# Swapping side chains on a minibinder for a DNA methyltransferase

The target was a bacterial methylated-DNA--protein-cysteine methyltransferase.

Target sequence: MKIHTRIIYTPLGNMIATANESAITSLDFTDEAIRVENDGTPLLIQLEKELKNYFEGKLHTFTLPLAPQGTPFQEAVWKTLCSISYGETISYAREAALFGNPKAIRAVASANGRNPIAILIPCHRVIASDGTLGGYSGGLDKKEFLLRLEGKYFL

Starting binder: MSEEAKKLRRAIEFHRTMIEWRSGSGDLKNAFDSLIREIGEERLLRNPDAAVEFFRKIEEVLRETPDKEEMRRKLEELMRRLYRALGQ

Modelled complex:
């Protein structure tokens, strides 16, 4: 199965996206200087357009099919994350409950950190119950940026 | 540095970045930077309601104003209003 790759410019820096023939498979922040021939496949072109609209505040729901690869547990956690609406946050404890095992708080948090499709699988929308950000694989500055973009204002 | 100062710096960085990204204008980014420098972060920290209103209004303009010339005029007016409130 052929994997397609595209570099996408965002206000948070460059991101590298991958897709197979039918779904987005990864989206990660990347340091520049990686020379990747941008693939013009419709999925990645539409992802680029939707990300632009997202960062402009015009798009609240991504429409693209996702095929993240992980363990069955990780994939179930990532599916749970996709139920969190734009502009909303939930706690790690609530995430574990929605996942179906309220005792699995540390395990769901670990799966969040392994999220292969940043932004589209919205692990940035999970915060600690005391209101602190917790963790984010791209760094807490990016997490705060995304939350502020989505209307969670903290000054 | 206090947590409030760190939050303010991140808010400043967010709005600088989004002004430049949305407007395509380095001049607007520079005007924003000059305003923050002239007021000073300490004065913004002492006036949190004004800072919050300023940032919130910027976000509204960036989201709701498709025409770049109109966006520029609105952002410059917001900057002048903050300067009149805190810059003296």
């Amino acid at each position: 199965m052929k994997i397609h790759t595209r570099i996408i410019y965002t206000p948070l820096g460059n991101m590298i996206a991958t897709a197979n023939e039918s779904a987005i498979t990864s989206l990660d922040f990347t340091d520049e200087a990686i020379r990747v021939e941008n693939d013009g496949t419709p999925l990645l072109i539409q992802l680029e357009k939707e990300l632009k609209n997202y960062f402009e505040g015009k798009l609240h729901t991504f429409t693209l099919p996702l095929a993240p690869q992980g363990t069955p547990f990780q994939e179930a956690v990532w599916k749970t994350l996709c139920s969190i609406s734009y502009g909303e946050t939930i706690s790690y404890a609530r995430e574990a409950a929605l996942f179906g095992n309220p005792k699995a708080i540390r395990a769901v948090a670990s799966a969040n950190g392994r999220n292969p499709i940043a932004i589209l699988i919205p692990c940035h929308r999970v915060i600690a119950s005391d209101g602190t950000l917790g963790g984010y694989s791209g760094g807490l500055d990016k997490k705060e940026f995304l939350l502020r973009l989505e209307g969670k204002y903290f000054l | 540095m206090s947590e409030e100062a760190k939050k303010l710096r991140r808010a400043i960085e967010f709005h600088r970045t989004m002004i430049e990204w949305r407007s395509g204008s380095g001049d607007l980014k520079n005007a924003f930077d000059s305003l923050i420098r002239e007021i000073g972060e300490e004065r913004l920290l002492r006036n949190p309601d004004a800072a919050v209103e300023f940032f919130r209004k910027i976000e509204e303009v960036l989201r709701e104003t498709p025409d770049k010339e109109e966006m520029r005029r609105k952002l410059e007016e917001l900057m002048r209003r903050l300067y009149r409130a805190l810059g003296q």

Every structure and binding outcome here is a prediction from computer modeling, not a measurement.

## Trial 1: Thr17Arg

Thr17, in the binder's first helix, rested on the target's Pro11 and Phe145. Once Thr17Arg was introduced, the predicted interaction remained about the same. Arginine kept Phe145 but lost Pro11, and the starting design stayed the incumbent, the best so far.

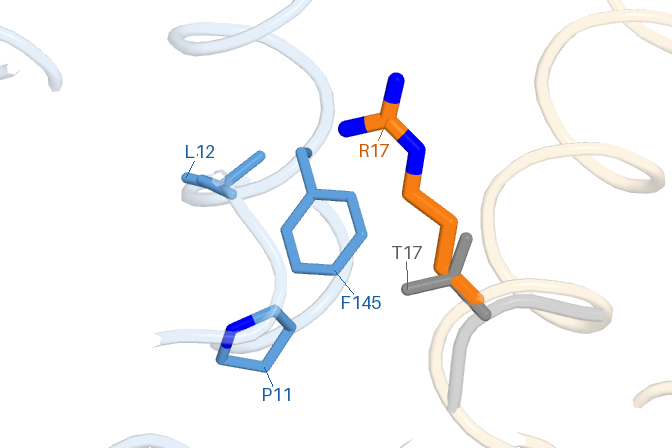
Thr17Arg near the target's Pro11, Leu12 and Phe145, with the old side chain gray, the new one orange and target residues blue. These views use one predicted model apiece and draw its polar contacts as dashes; the description keeps to bonds found in a majority of the models.

## Trial 2: Leu62Gln

Leu62, in the binder's fourth helix, had no lasting contact with the target. With Leu62Gln, the binder was predicted to bind far more avidly, and this variant became the incumbent.

Glutamine made no steady contact either. Elsewhere, the binder's Lys7 gained a backbone hydrogen bond with the target's Arg148, and Met18 reached the target's Phe55. Binder Arg10 drew near the like-charged Arg148, while Trp21 left the target's Thr10. The polar swap may have changed how the helices settled, but the contacts did not explain so large a gain.

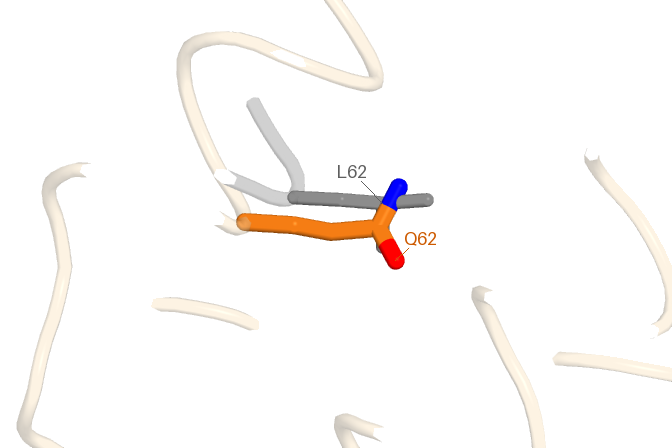
Leu62Gln, with no target residue near enough to draw.

## Trial 3: Trp21Tyr

The binder's Trp21, in the first helix, spanned the target's Pro11, Lys52, Phe55 and Glu56. Should Trp21Tyr be adopted, the model suggested, the target would be held about equally tightly. Tyrosine kept only Pro11 and Phe55, and the binder's Arg63 left the target's Gly57. A smaller aromatic ring apparently sufficed, but the incumbent stood.

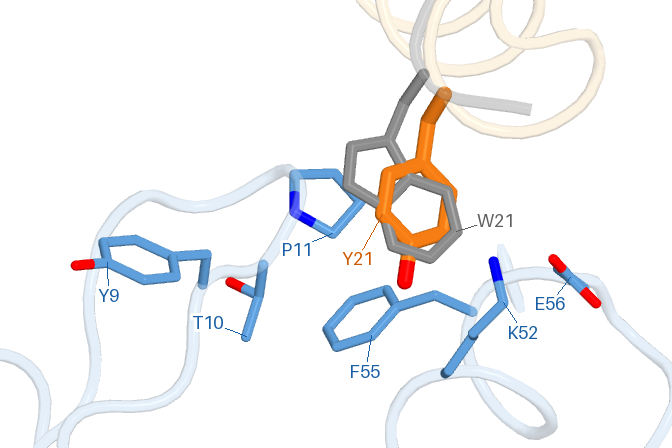
Trp21Tyr beside the target's Tyr9, Thr10, Pro11, Lys52, Phe55 and Glu56.

## Trial 4: Pro48Tyr

Pro48, in the binder's fourth helix, only grazed the target's last residue, Leu155. The Pro48Tyr variant engaged the target less strongly in the model than the incumbent did, and was dropped. Tyrosine packed against Leu155 and hydrogen-bonded to its backbone, while the bond between binder Lys7 and target Arg148 vanished. Gripping a possibly mobile chain end may not have repaid the loss of proline's rigidity.

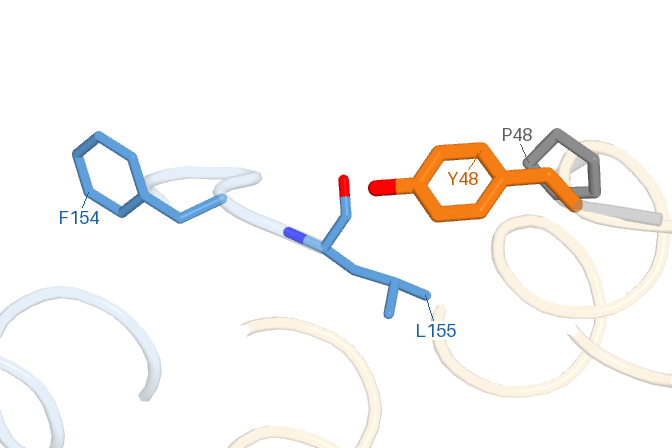
Pro48Tyr beside the target's Phe154 and Leu155.

## Trial 5: Met18Leu

Met18, in the binder's first helix, lay against the target's Pro11, Phe55 and Phe145. Once Met18Leu was introduced, the predicted interaction strengthened, giving a new incumbent. Leucine kept Pro11 and Phe145, although the Phe55 contact and the bond from binder Lys7 to target Arg148 were lost. Being less flexible than methionine, it probably filled this hydrophobic site at a lower cost in freedom of motion.

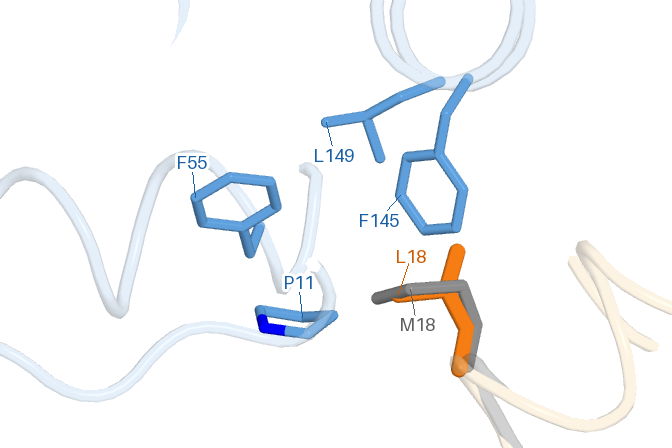
Met18Leu among the target's Pro11, Phe55, Phe145 and Leu149.

## Trial 6: Trp21Tyr

In the new incumbent, binder Trp21 touched the target's Thr10, Pro11, Lys52, Phe55 and Glu56. With Trp21Tyr, the binder was expected to bind much as before, so tryptophan stayed. Tyrosine traded Lys52 and Glu56 for the target's Tyr9. Both rings covered Pro11 and Phe55, which was perhaps what mattered.

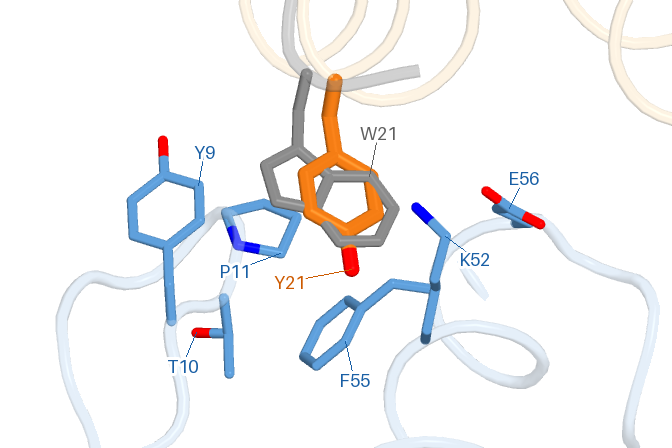
Trp21Tyr beside the target's Tyr9, Thr10, Pro11, Lys52, Phe55 and Glu56.

## Trial 7: Glu59Arg

Glu59, in the binder's fourth helix, made no persistent target contact. Should Glu59Arg be adopted, the prediction ran, the target would be held more weakly, so the swap was set aside.

Arginine hydrogen-bonded to the backbone of the target's Arg148, Tyr153 and Leu155. Binder His15 and Arg22 also gained bonds to the target's backbone, while Leu8 lost Leu155. The new positive charge sat close to Arg148, however, and repulsion may have outweighed the added bonds.

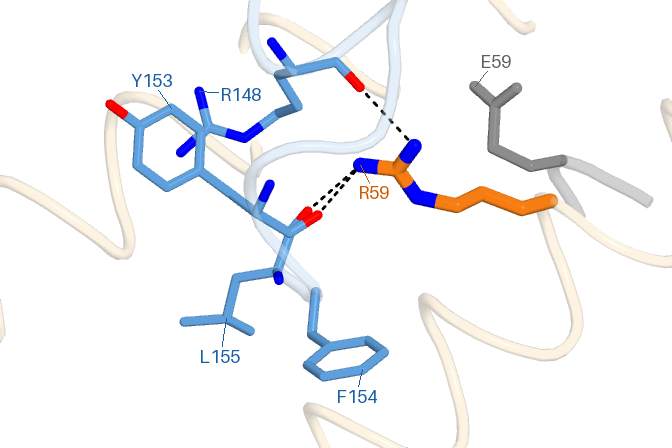
Glu59Arg near the target's Arg148, Tyr153, Phe154 and Leu155.

## Trial 8: Thr17Arg

Binder Thr17 still rested on the target's Pro11 and Phe145. The Thr17Arg variant was computed to engage the target less strongly than the incumbent did, and was discarded. Arginine kept both contacts and added a hydrogen bond to the Pro11 backbone. A long, charged chain seemed to offer this nonpolar patch no advantage, though the contacts left unclear why it had been tolerated earlier.

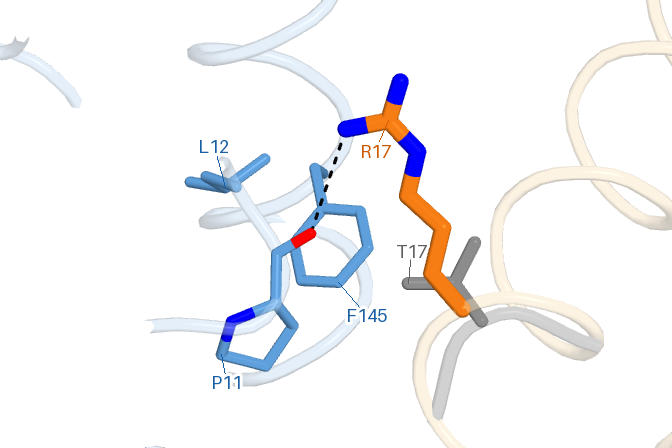
Thr17Arg near the target's Pro11, Leu12 and Phe145.

## Trial 9: Arg10Tyr

Arg10, in the binder's first helix, packed against the target's Glu144 and formed a salt bridge with it, while lying near Arg148. Once Arg10Tyr was introduced, the modeled interaction weakened, and arginine was retained. Tyrosine touched the target's Asp141 and Glu144, and binder Lys7 regained its bond with Arg148. A neutral ring could not pair with either acid, so the lost salt bridge was the likely cost.

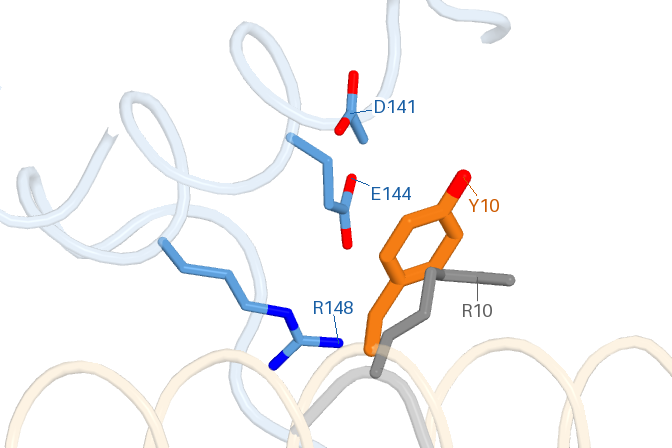
Arg10Tyr near the target's Asp141, Glu144 and Arg148.

## Trial 10: Phe14Leu

Phe14, in the binder's first helix, nestled against the target's Phe145, Arg148 and Leu149. With Phe14Leu, the binder was predicted to bind far less avidly, and the incumbent stood. The variant could not be placed on the target with confidence, so its contacts were unknown. Leucine presumably lacked the broad, flat surface this site needed.

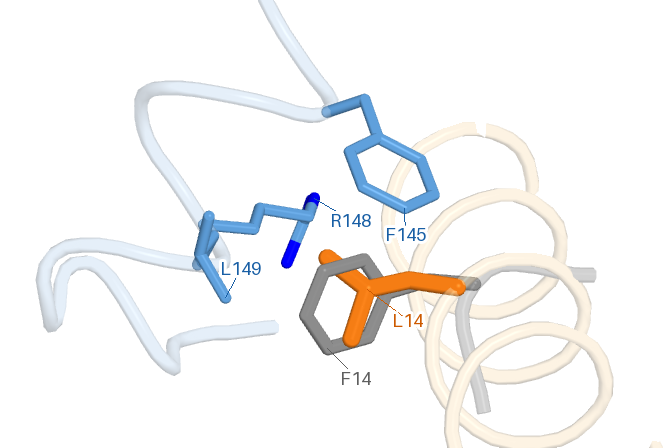
Phe14Leu at the target's Phe145, Arg148 and Leu149.

## Trial 11: Ala11Ile

Ala11, in the binder's first helix, touched the target's Leu155. Should Ala11Ile be adopted, the model indicated, the target would be held more weakly, so alanine stayed. Isoleucine reached the target's Arg148 as well as Leu155, but binder Leu8 lost Leu155 and Arg10 moved away from Arg148. The added bulk may have wedged the partners out of position.

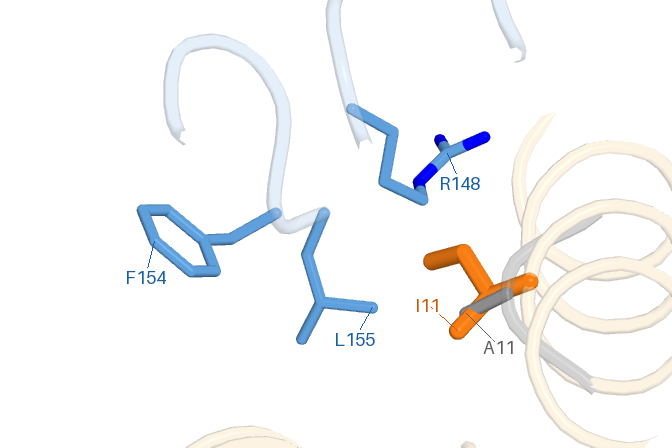
Ala11Ile beside the target's Arg148, Phe154 and Leu155.

## Trial 12: Ala11Met

The same binder alanine, against the target's Leu155, was next replaced by methionine. The Ala11Met variant engaged the target far less strongly in the model than the incumbent did, and was dropped. Methionine also touched Arg148 and Leu155. That a flexible chain lost out as well as a branched one suggested a shortage of room, although the contacts did not explain the larger penalty.

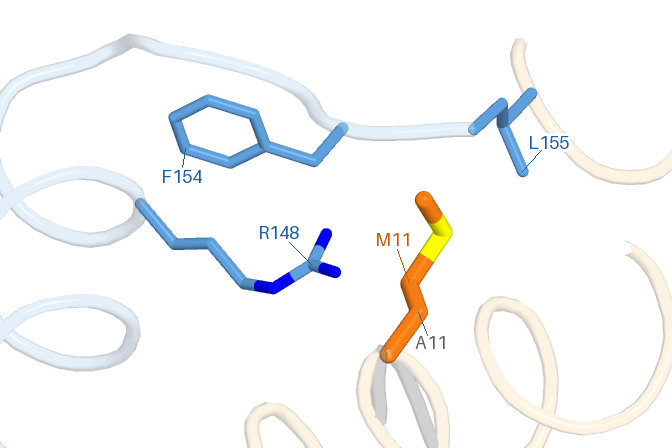
Ala11Met beside the target's Arg148, Phe154 and Leu155.

## Trial 13: Val52Thr

Val52, in the binder's fourth helix, leaned on the target's Leu155. Once Val52Thr was introduced, the predicted interaction was essentially unaltered, and valine stayed. Threonine, similar in shape but more polar, merely brushed the target's Phe154 and Leu155, and binder Leu8 lost Leu155. This packing apparently contributed little.

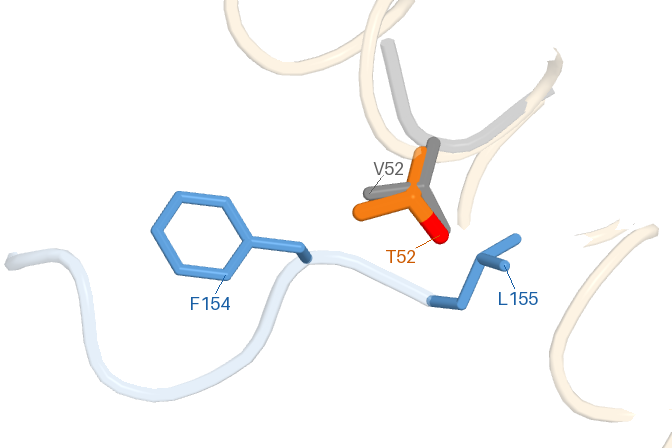
Val52Thr beside the target's Phe154 and Leu155.

## Trial 14: Arg22Ser

Arg22, in the binder's first helix, hydrogen-bonded to the backbone of the target's Phe55 and lay against Glu56. With Arg22Ser, the binder was expected to bind far less avidly, so the swap was rejected. Serine made no lasting contact. It was probably too short to reach that backbone, and it offered no positive charge to the end of the target's helix.

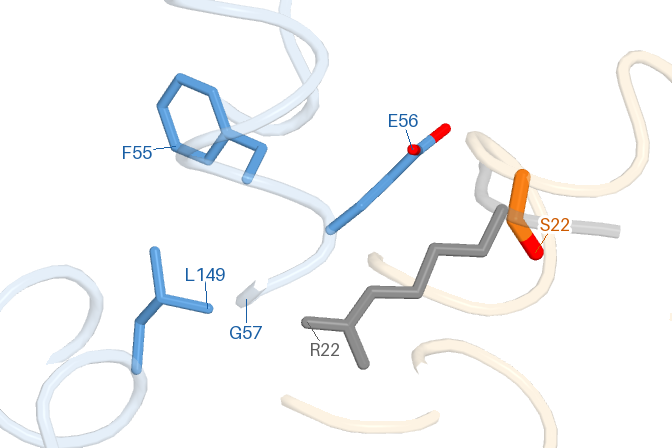
Arg22Ser near the target's Phe55, Glu56, Gly57 and Leu149.

## Trial 15: Leu18Ala

The binder's Leu18 sat against the target's Pro11 and Phe145. Should Leu18Ala be adopted, the model predicted, the target would be held far more weakly, and leucine was kept. Alanine had no steady contact, and binder Trp21 lost the target's Lys52 and Glu56. A lone methyl group likely left a hollow that leucine or methionine could fill.

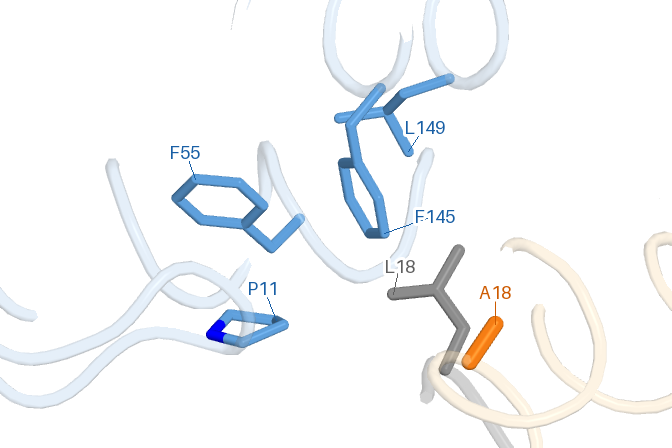
Leu18Ala among the target's Pro11, Phe55, Phe145 and Leu149.

## Trial 16: Glu60Arg

Glu60, in the binder's fourth helix, had no stable contact with the target. The Glu60Arg variant was computed to engage the target about as strongly as the incumbent did, and was not adopted. Arginine made no stable contact either. Unlike its neighbor at 59, this position seemed too far from the target for charge reversal to matter.

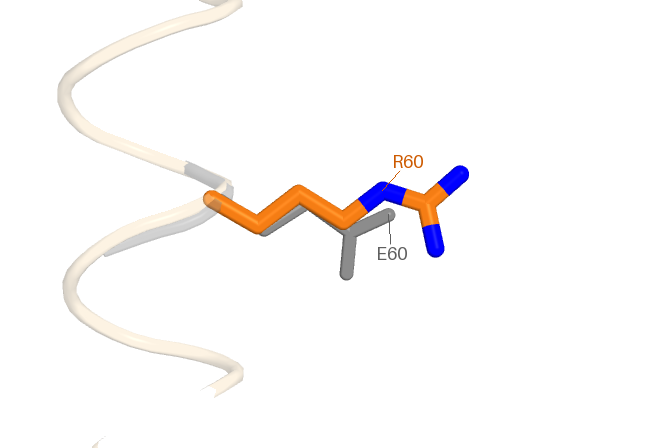
Glu60Arg, with no target residue near enough to draw.

## Trial 17: Phe14Val

Binder Phe14 still lay against the target's Phe145, Arg148 and Leu149. Once Phe14Val was introduced, the predicted interaction weakened sharply, and the incumbent stood. Valine kept Phe145 and Arg148 but missed Leu149. Binder Leu18 picked up Leu149, and Arg22 bonded to the target's Glu56 backbone, while Thr17 and Leu18 both lost the target's Pro11. The helix apparently shifted to make up for the missing ring, without success.

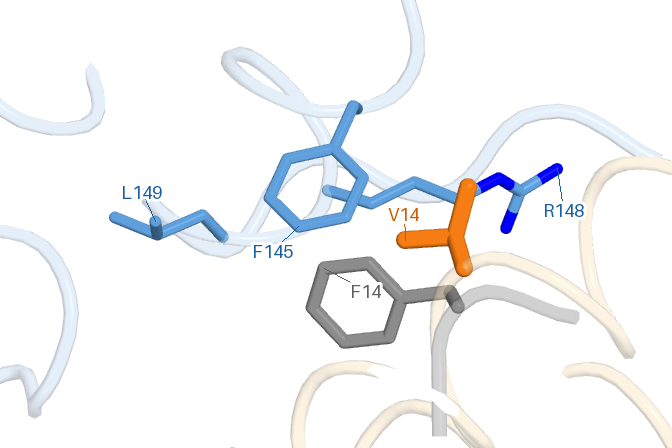
Phe14Val at the target's Phe145, Arg148 and Leu149.

## The resulting design

The best design carried Met18Leu + Leu62Gln. Its interface was modeled with confidence, and its predicted binding was far stronger than that of the starting design.

Final binder: MSEEAKKLRRAIEFHRTLIEWRSGSGDLKNAFDSLIREIGEERLLRNPDAAVEFFRKIEEVQRETPDKEEMRRKLEELMRRLYRALGQ

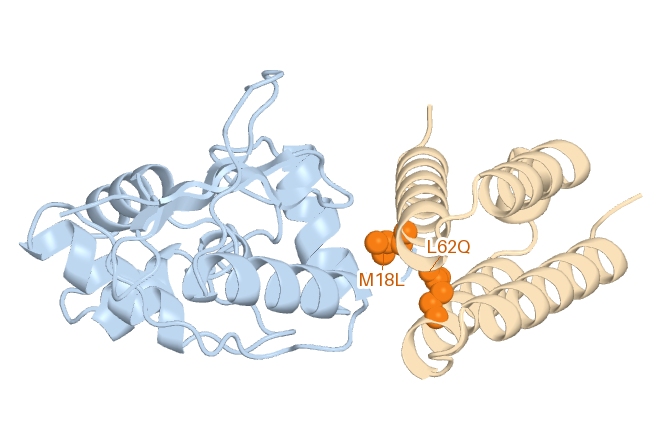
The final complex, with the target pale blue, the binder pale orange and the side chains of Met18Leu + Leu62Gln as orange spheres.

## What the predictions favored

The binder's first helix carried most of the interface. The predictions favored phenylalanine at 14, against the target's Phe145, Arg148 and Leu149, and leucine at 18, against Pro11 and Phe145. Binder position 21 accepted tryptophan or tyrosine over the target's Pro11 and Phe55. On either side of this hydrophobic center, the model preferred arginine at 10, paired with the target's Glu144, and at 22, reaching its Phe55 backbone. Alanine suited binder position 11, threonine sufficed at 17, and glutamine was strongly favored over leucine at 62, despite making no steady contact.

The changes to avoid in the binder were smaller side chains at 14, 18 or 22, bulk at 11, tyrosine at 10 or 48, and arginine at 17 or 59. Extra contacts with the target's Arg148 and Leu155 were no guide to improvement: the predictions favored a close hydrophobic fit flanked by well-placed arginines.